The starting design is a 118-residue nanobody modelled against a bacterial aminotransferase class I/class II large domain-containing protein, where it lies across two helices and an adjoining loop.

Target: MVAEFHARRDLVVDGLNAIPGFRCLRPEGAFYVFPNVSGTGLSGPEVTDRLLHDGGVSVLAGTAFGKTGLHHLRISYANSQENLRHALARIAEVVEHLAELAPVRE

Starting binder: QVQLQESGGGLVQAGGSLRLSCAASAALPSGTFVGWYRQAPGKERAAAAAAGRNGRIIAADSVKGRFTISRDNAKNTVYLQMNSLKPEDTAVYYCAAIVLGPSFDLYWGQGTQVTVSS

Predicted complex (target, then binder):
């Protein structure tokens, strides 16, 4: 097992799970994660669209796997930690804009 | 680097309440996203309640109406008030800060155990 590959996996899983509305299971041996984004109140295709147009981040909607993927994304973590951190920053920023629209508790 | 320290966890009966505190070792930069996250047995860590940098709050559906997050920016402290606790709320609770900028900087506390007995 390559320690760098596990470090990239852990970075992505921990980073996605720190973003409100995202729930991401830790994969075993895969190059992809499939975060559930239903906690954002949007479908996978809607989140994908917001990430592209608002954040400049291109990811795949989980609907490539049929109806069971409606609230999921597919994100590759076969990338450098630097690039993964930049992608996570953009995703978190987009989600912040969604949180600004949610009801506020004072 | 910023260090986060949680306190207030423990054992509580179902229906009870707990208040968690997260103290940051230094003032958090503007654009910092702070929240409470939890990892239940057999699950990945996920947001329980979080506040955006504009003070807006997202709570997971499973805790909506029961958990309230608040911030005291002057004290660099974030609180999680947990009411009407259920056994399903049993988890390690983490405070986390995401510093948004040219890159993603994620800081986690060490976690505090919350156990809700029936």
């Amino acid at each position: 097992m390559v320690a760098e590959f596990h470090a990239r996996r852990d970075l992505v899983v921990d980073g996605l799970n720190a973003i409100p509305g995202f729930r991401c299971l830790r994969p075993e041996g895969a190059f992809y994660v499939f975060p559930n984004v239903s906690g954002t109140g949007l479908s996978g295709p809607e989140v994908t669209d917001r990430l592209l147009h608002d954040g400049g981040v291109s990811v795949l909607a989980g609907t490539a796997f049929g109806k069971t993927g409606l609230h999921h994304l597919r994100i590759s973590y076969a990338n450098s930690q630097e690039n993964l951190r930049h992608a996570l920053a953009r995703i978190a920023e987009v989600v912040e804009h969604l949180a600004e629209l949610a009801p506020v508790r004072e | 680097q910023v260090q986060l320290q949680e306190s207030g966890g423990g054992l509580v009966q179902a229906g009870g309440s707990l208040r968690l505190s997260c103290a940051a070792s230094a003032a958090l930069p503007s654009g910092t996203f702070v929240g409470w996250y939890r990892q239940a047995p057999g699950k990945e860590r996920a947001a329980a309640a979080a506040a955006g940098r504009n003070g807006r709050i997202i709570a997971a559906d499973s805790v909506k109406g029961r958990f309230t997050i608040s911030r005291d920016n002057a004290k660099n402290t974030v609180y999680l008030q947990m009411n009407s606790l259920k056994p399903e709320d049993t988890a390690v609770y983490y405070c986390a800060a995401i510093v948004l900028g040219p890159s993603f900087d994620l800081y986690w506390g060490q976690g505090t155990q919350v156990t809700v007995s029936s």

Numbering runs sequentially along each chain, not by an antibody scheme. All structures and binding effects here are computed, not measured.

The binder's CDR3 reaches from target G15 and A18 to the helix spanning R85 to E100. Its CDR1 and CDR2 meet target P20, CDR2 also touches A99 and E100, and framework E44 forms a salt bridge with target R26. Each step alters the baseline, the best design so far.

## Step 1: I57→L, I98→A, L100→V

Binder I98 rests on target A18 and L100 on target E96, while I57 has no steady partner. The replacements are predicted to make a much looser binder, and the baseline stays. No reliable pose emerges. Shortening I98 may cost packing, but the effects cannot be separated.

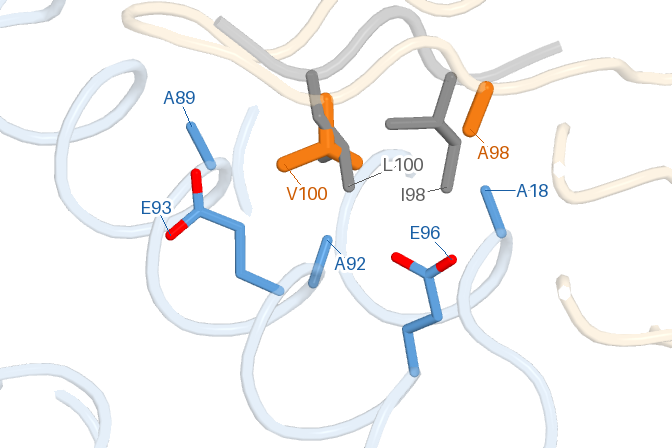
L100→V and I98→A near target A18, A89 and E96, with old side chains gray, new ones orange and target residues blue. The close-ups each come from a single predicted structure, whose polar contacts are dashed; the text goes by what most predictions agree on, which may be fewer bonds.

## Step 2: L100→I, P102→L

Binder L100 touches target E96, and the P102 backbone hydrogen-bonds to target H86. In silico, the pair looks like a large downgrade and is dropped. The binder cannot be placed confidently, perhaps because new branching and the loss of proline together reshape CDR3.

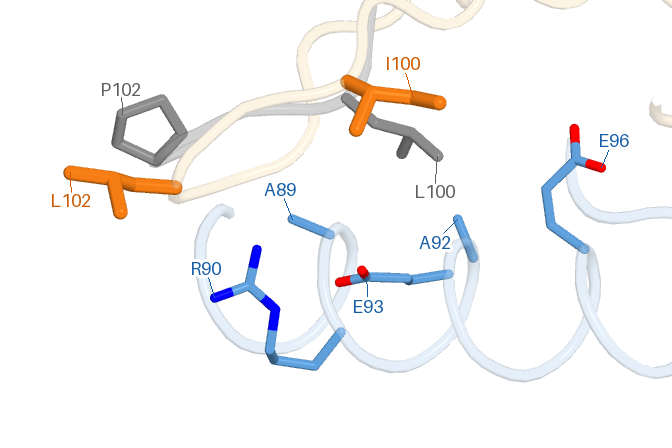
L100→I and P102→L, laid onto the baseline pose near target A89, R90 and E96.

## Step 3: S103→Y, F104→H

Binder S103 grazes target R85, H86 and A89, while F104 nestles among target G15, R85, L88, A89 and A92. Predicted binding is far weaker, so the baseline stands. The pose is uncertain; a smaller, polar histidine may fill the space between the helices poorly.

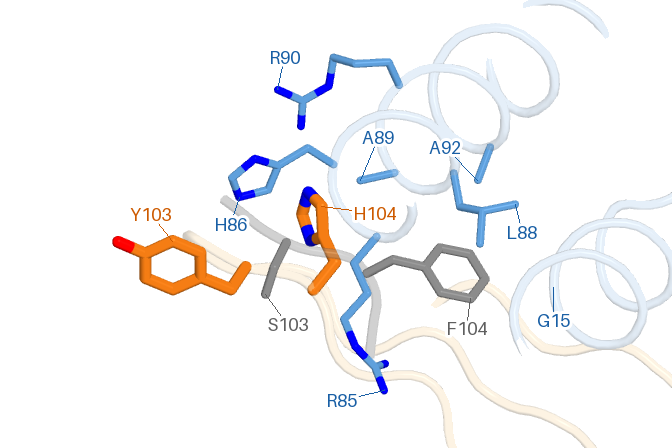
S103→Y and F104→H, overlaid on the baseline pose near target G15, R85 and A89.

## Step 4: G52→F, L100→D, L106→T

Binder G52 has no steady contact, whereas L100 and L106 lie against target E96 and A18. This set is expected to loosen binding greatly and is discarded. No dependable pose results, though aspartate near the acidic target E96 plausibly brings repulsion.

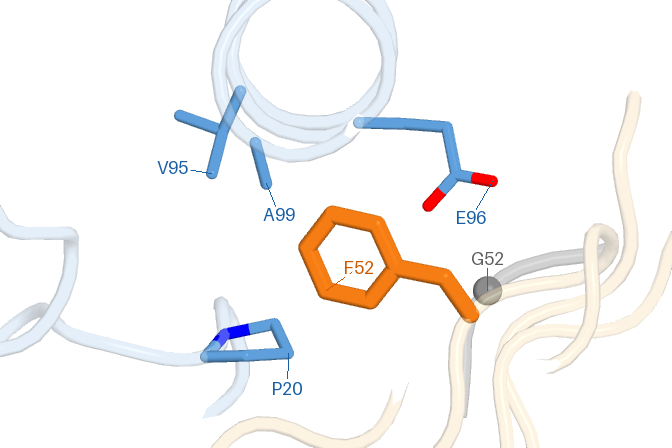
G52→F beside target P20, V95, E96 and A99.

## Step 5: A51→K, F104→I, L106→H

Binder F104 sits between the target helices, L106 covers target A18, and A51 lacks a partner. The computed result is a large downgrade, leaving the baseline unchanged. With no settled pose, lost hydrophobic packing in CDR3 is only a possible cause.

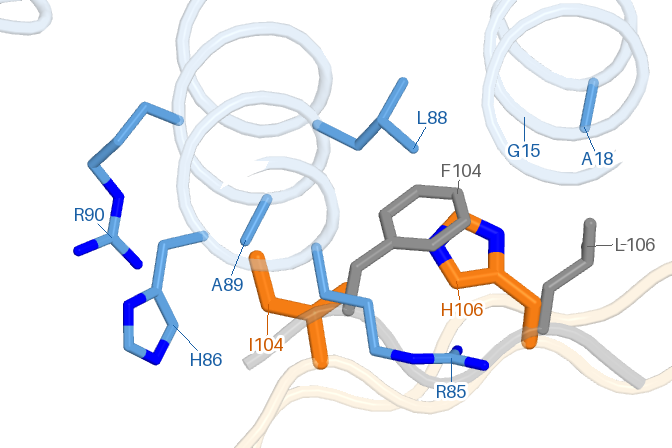
F104→I and L106→H, superimposed on the baseline pose near target G15, A18 and L88.

## Step 6: G52→R, N54→Y

Binder N54 hydrogen-bonds to target E100, and G52 makes no lasting contact. The variant is predicted to be far looser than the baseline and is set aside. Its placement is unresolved, so contacts cannot explain the loss.

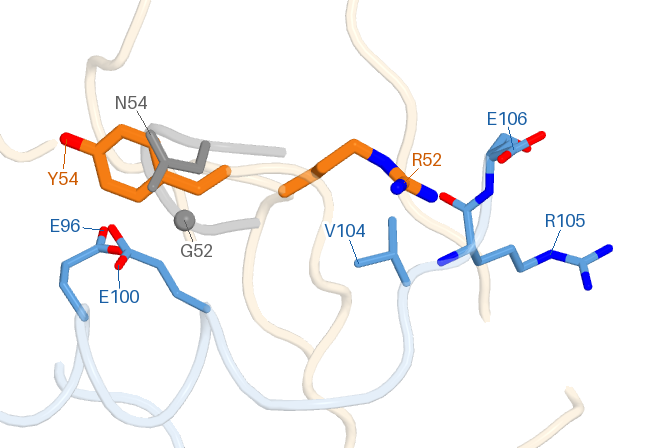
G52→R and N54→Y, laid onto the baseline pose near target E96 and E100.

## Step 7: N54→K, F104→R

Positive charges replace binder N54, the partner of target E100, and F104, the ring against target L88 and A89. They sharply weaken modelled binding, and neither is kept. No clear pose forms. Arginine probably suits the largely nonpolar site poorly, especially beside target R85.

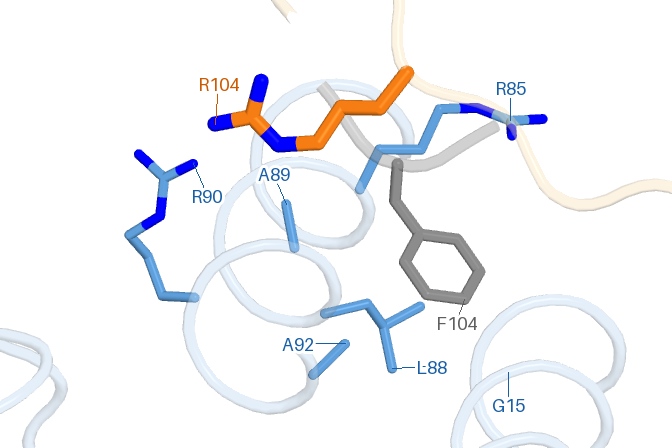
F104→R, overlaid on the baseline pose near target R85, L88 and A89.

## Step 8: A50→V, N54→R, I58→Y

Binder A50 touches target P20, N54 bonds to target E100, and I58 meets target A99. In silico this looks like an upgrade, and all three replacements enter the baseline.

The pose shifts. Binder V50 and Y58 lie against target P20, with Y58 also reaching G21. Binder R54 forms a salt bridge with target E100 and a backbone hydrogen bond to E96. Binder F33, R53 and L100 gain packing along that helix, while R45 and F104 each give up a backbone hydrogen bond. Charge pairing and fuller cover of the target's proline may both contribute.

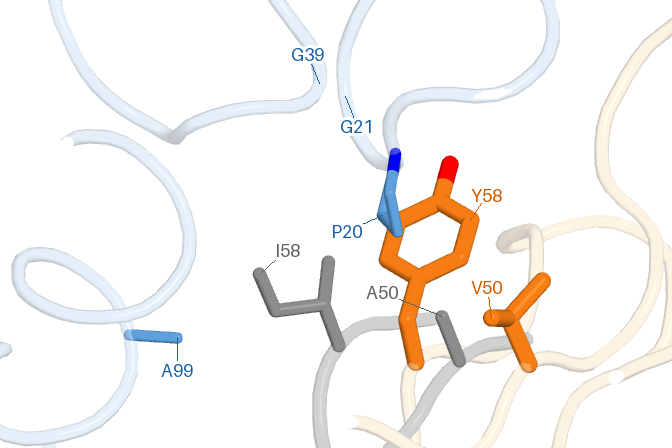
I58→Y and A50→V around target P20, G21 and A99.

## Step 9: R54→K, L106→I

Binder R54 pairs with target E100, and L106 now contacts target D14 and A18. Predicted binding is on par with the baseline, which stays. Both new residues only brush the target, and the bridge to E100 disappears, suggesting that it is dispensable here.

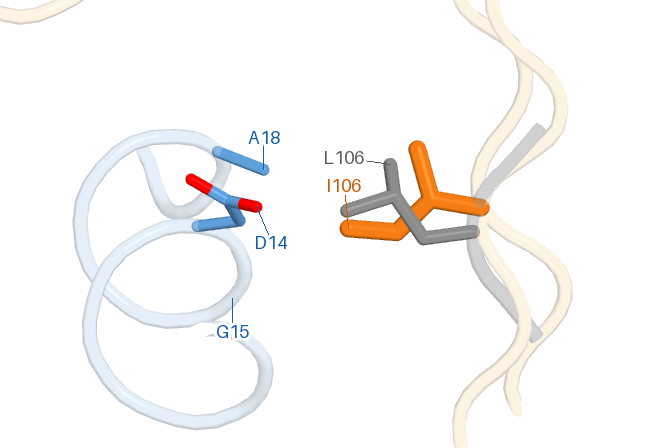
L106→I beside target D14, G15 and A18.

## Step 10: Y58→H, F104→S

Binder Y58 covers target P20 and G21, while F104 contacts target G15, I19, R85, L88 and A89. The replacements are expected to give a far looser binder and are rejected. No trustworthy pose remains. Serine would probably leave the ring's site empty, although Y58→H may share the blame.

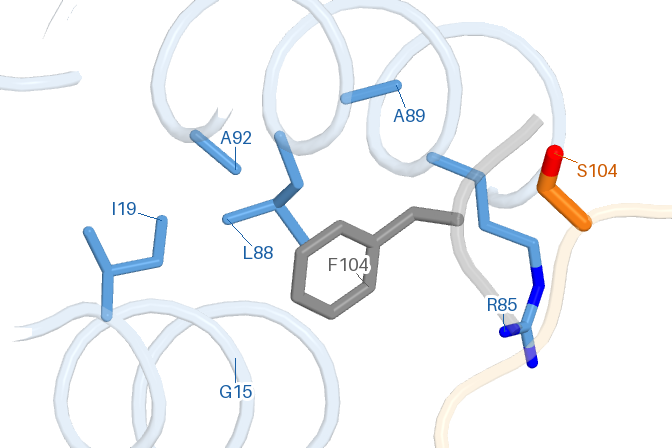
F104→S, superimposed on the baseline pose among target G15, I19 and L88.

## Step 11: V50→A, G52→T

Binder V50 rests on target P20, and G52 skims target E96. Computationally the pair looks like a wash, so the baseline holds. Binder A50 still reaches the proline and T52 presses on the glutamate, but contacts with target R26 and D14 thin out. Small gains and losses may cancel.

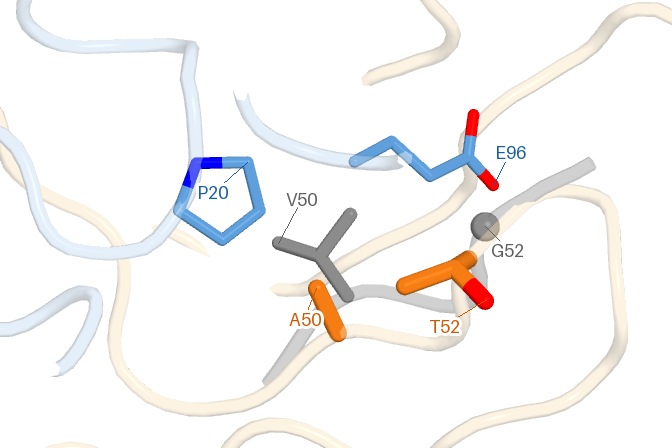
V50→A and G52→T near target P20 and E96.

## Step 12: R53→M, I98→K

Binder R53 forms a salt bridge with target E96, and I98 lies on target A18. Predicted binding falls far below the baseline, which is retained. The model finds no convincing pose. Burying lysine against alanine is a plausible cost, possibly compounded by the lost charge pair.

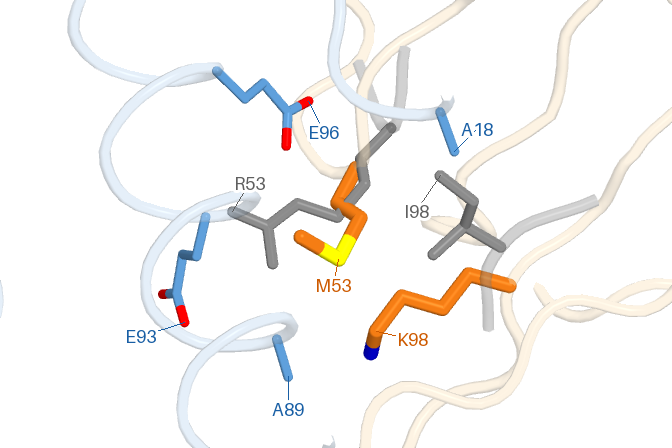
R53→M and I98→K with target A18, E93 and E96.

## Step 13: R54→K, P102→I

Binder R54 engages target E96 and E100, and the P102 backbone bonds to target H86. The binder is predicted to be neither tighter nor looser, and the baseline stays. The variant's K54 has no steady contact, while I102 leans on target H86. Proline therefore seems inessential at this position.

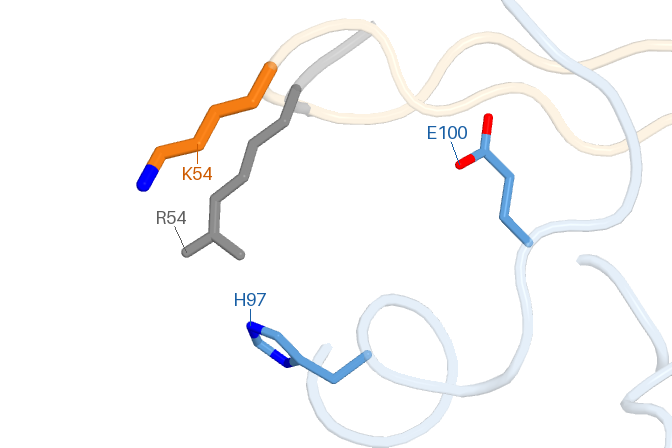
R54→K near target H97 and E100.

## Step 14: G101→A, L106→E

The backbone of binder G101 bonds to target R90, and L106 touches target D14 and A18. In silico the variant is a large downgrade and goes no further. Its pose is undetermined. Glutamate may be repelled by target D14, or alanine may distort a turn that needs glycine.

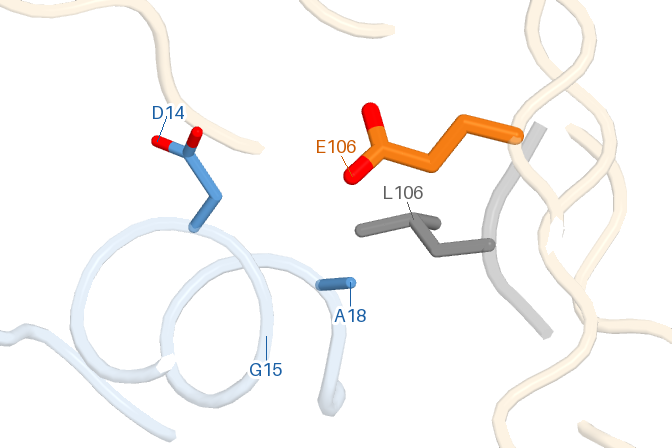
L106→E beside target D14, G15 and A18.

## Step 15: T32→I, L100→V

Binder T32 has no steady partner, and L100 now lies on target A89 and A92. The variant is predicted to bind more tightly and becomes the baseline.

Binder I32 settles against target A92, E93 and E96, V100 meets target A89 and E93, and F33 gains target V95. Isoleucine can cover both alanine and the carbon stems of glutamates, and the shorter valine may leave it room. L100→V also appears in the unfavorable step 1, so its companions or the surrounding pose probably matter.

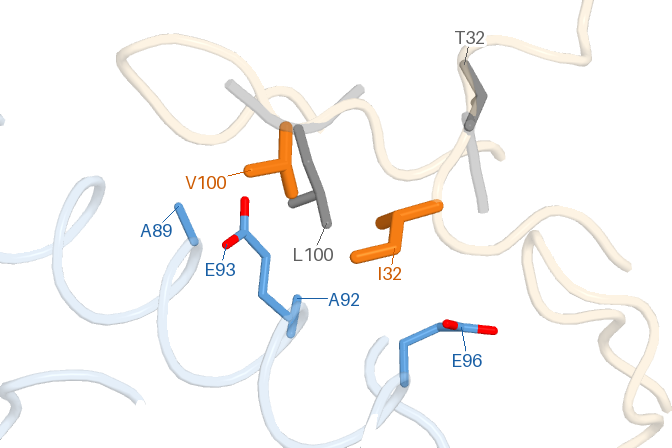
L100→V and T32→I along target A89, A92, E93 and E96.

## Step 16: G52→L, R54→K, Y58→R

Binder G52 grazes target E96, R54 bridges to target E96 and E100, and Y58 touches target P20 and A99. The replacements leave predicted affinity about the same and are not adopted. Binder L52 contacts target E96, K54 keeps the E100 bridge, and R58 bonds to the target G39 backbone. Lost packing on target V95 and I19 may offset the additions.

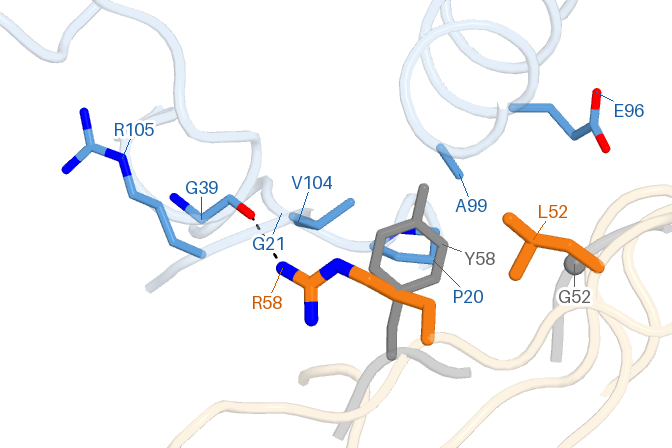
Y58→R and G52→L near target P20, G39 and E96.

## Step 17: G31→A, G52→S

Binder G31 makes no steady contact, and G52 only skims target E96. The computed result looks like an upgrade, and both replacements are carried forward.

Binder S52 and R54 now press on target E96, and R53 trades a backbone hydrogen bond for a salt bridge to it. Binder A31 still has no partner. Replacing flexible glycines may steady the loops, though neither change is tested alone.

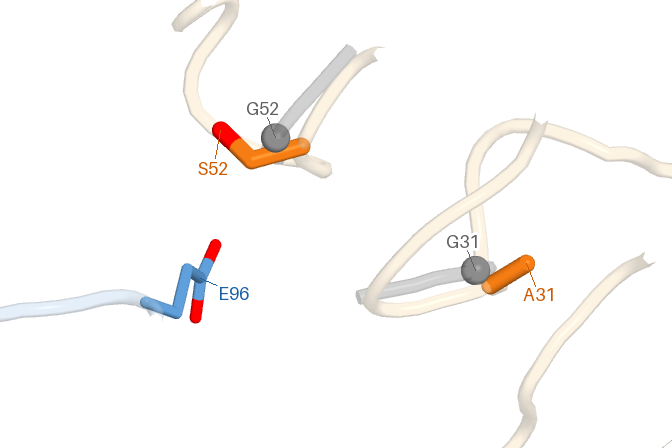
G52→S and G31→A shown with target E96.

## Step 18: F33→K, P102→S

Binder F33 spans target P20, A92, V95 and E96, whereas P102 just brushes target H86. Modelled binding is far looser, so the baseline remains. No credible pose appears. Putting a charge into the mostly hydrophobic patch under the ring seems the likelier cause.

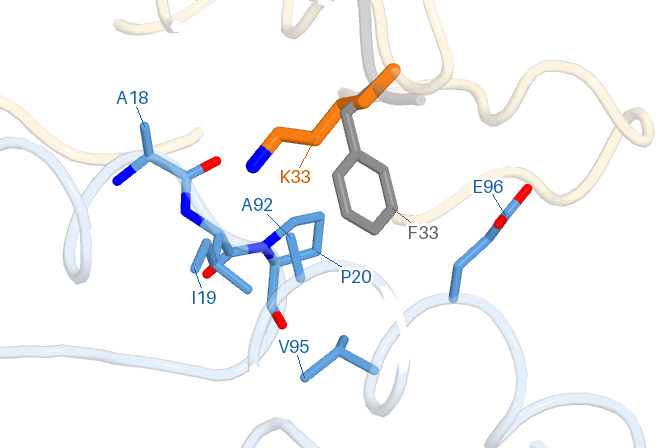
F33→K, laid onto the baseline pose among target P20, A92 and V95.

## Step 19: R53→Y, D105→N

Binder R53 pairs with target E96, and D105 has no regular contact. The replacements are expected neither to tighten nor to loosen binding, and the baseline stands. Binder Y53 and N105 lightly touch target E96 and R85, respectively. A hydrogen bond from binder S52 and a salt bridge from R54, both to target E96, may compensate for the lost pairing.

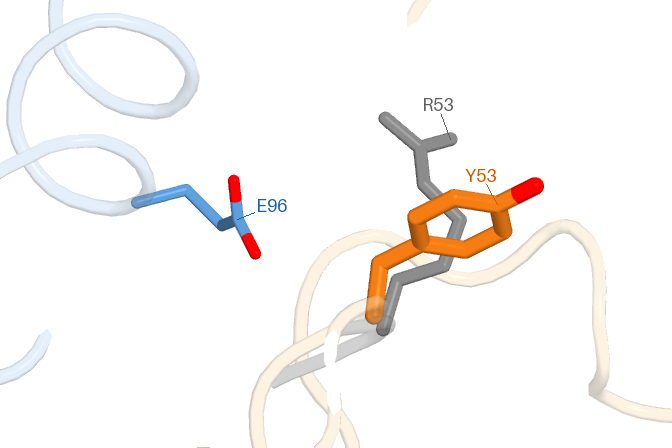
R53→Y beside target E96.

## The resulting design

The best design is the baseline from step 17: QVQLQESGGGLVQAGGSLRLSCAASAALPSAIFVGWYRQAPGKERAAAAVASRRGRIYAADSVKGRFTISRDNAKNTVYLQMNSLKPEDTAVYYCAAIVVGPSFDLYWGQGTQVTVSS

It carries G31→A, T32→I, A50→V, G52→S, N54→R, I58→Y and L100→V. It is predicted to bind far better than the start, with moderate confidence in the modelled interface.

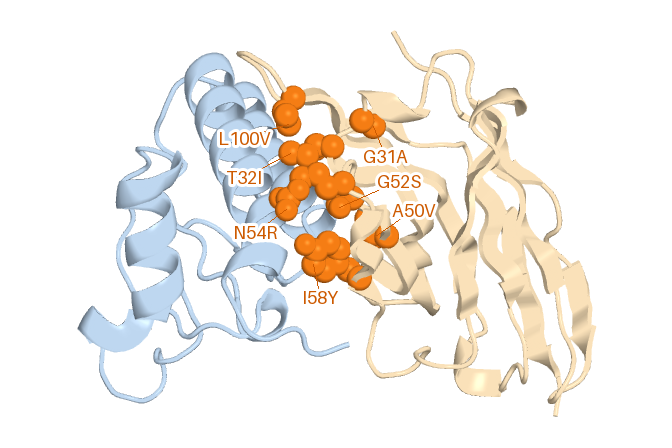
The final complex, with the target pale blue, the binder pale orange and side chains that differ from the start as orange spheres.

## What this target wants

The predictions favor a hydrophobic center, although grouped replacements make each position's role an inference. Binder F104 supplies an aromatic ring between the helices, and F33 supplies another between target P20 and V95. Aliphatic I98 and L106 cover target A18, branched I32 and V100 follow the target helix from A89 to E96, and V50 and Y58 meet target P20.

At the rim, the predictions favor a small serine at binder position 52 and arginines at 53 and 54, facing the acidic target E96 and E100. This region appears forgiving, since either arginine can be exchanged with little computed effect.

The changes to avoid are those found in the large predicted losses: replacing binder F33 or F104, or putting charge at binder positions 98, 100 or 106. Keeping binder G101, whose backbone bonds to target R90, is also the safer choice.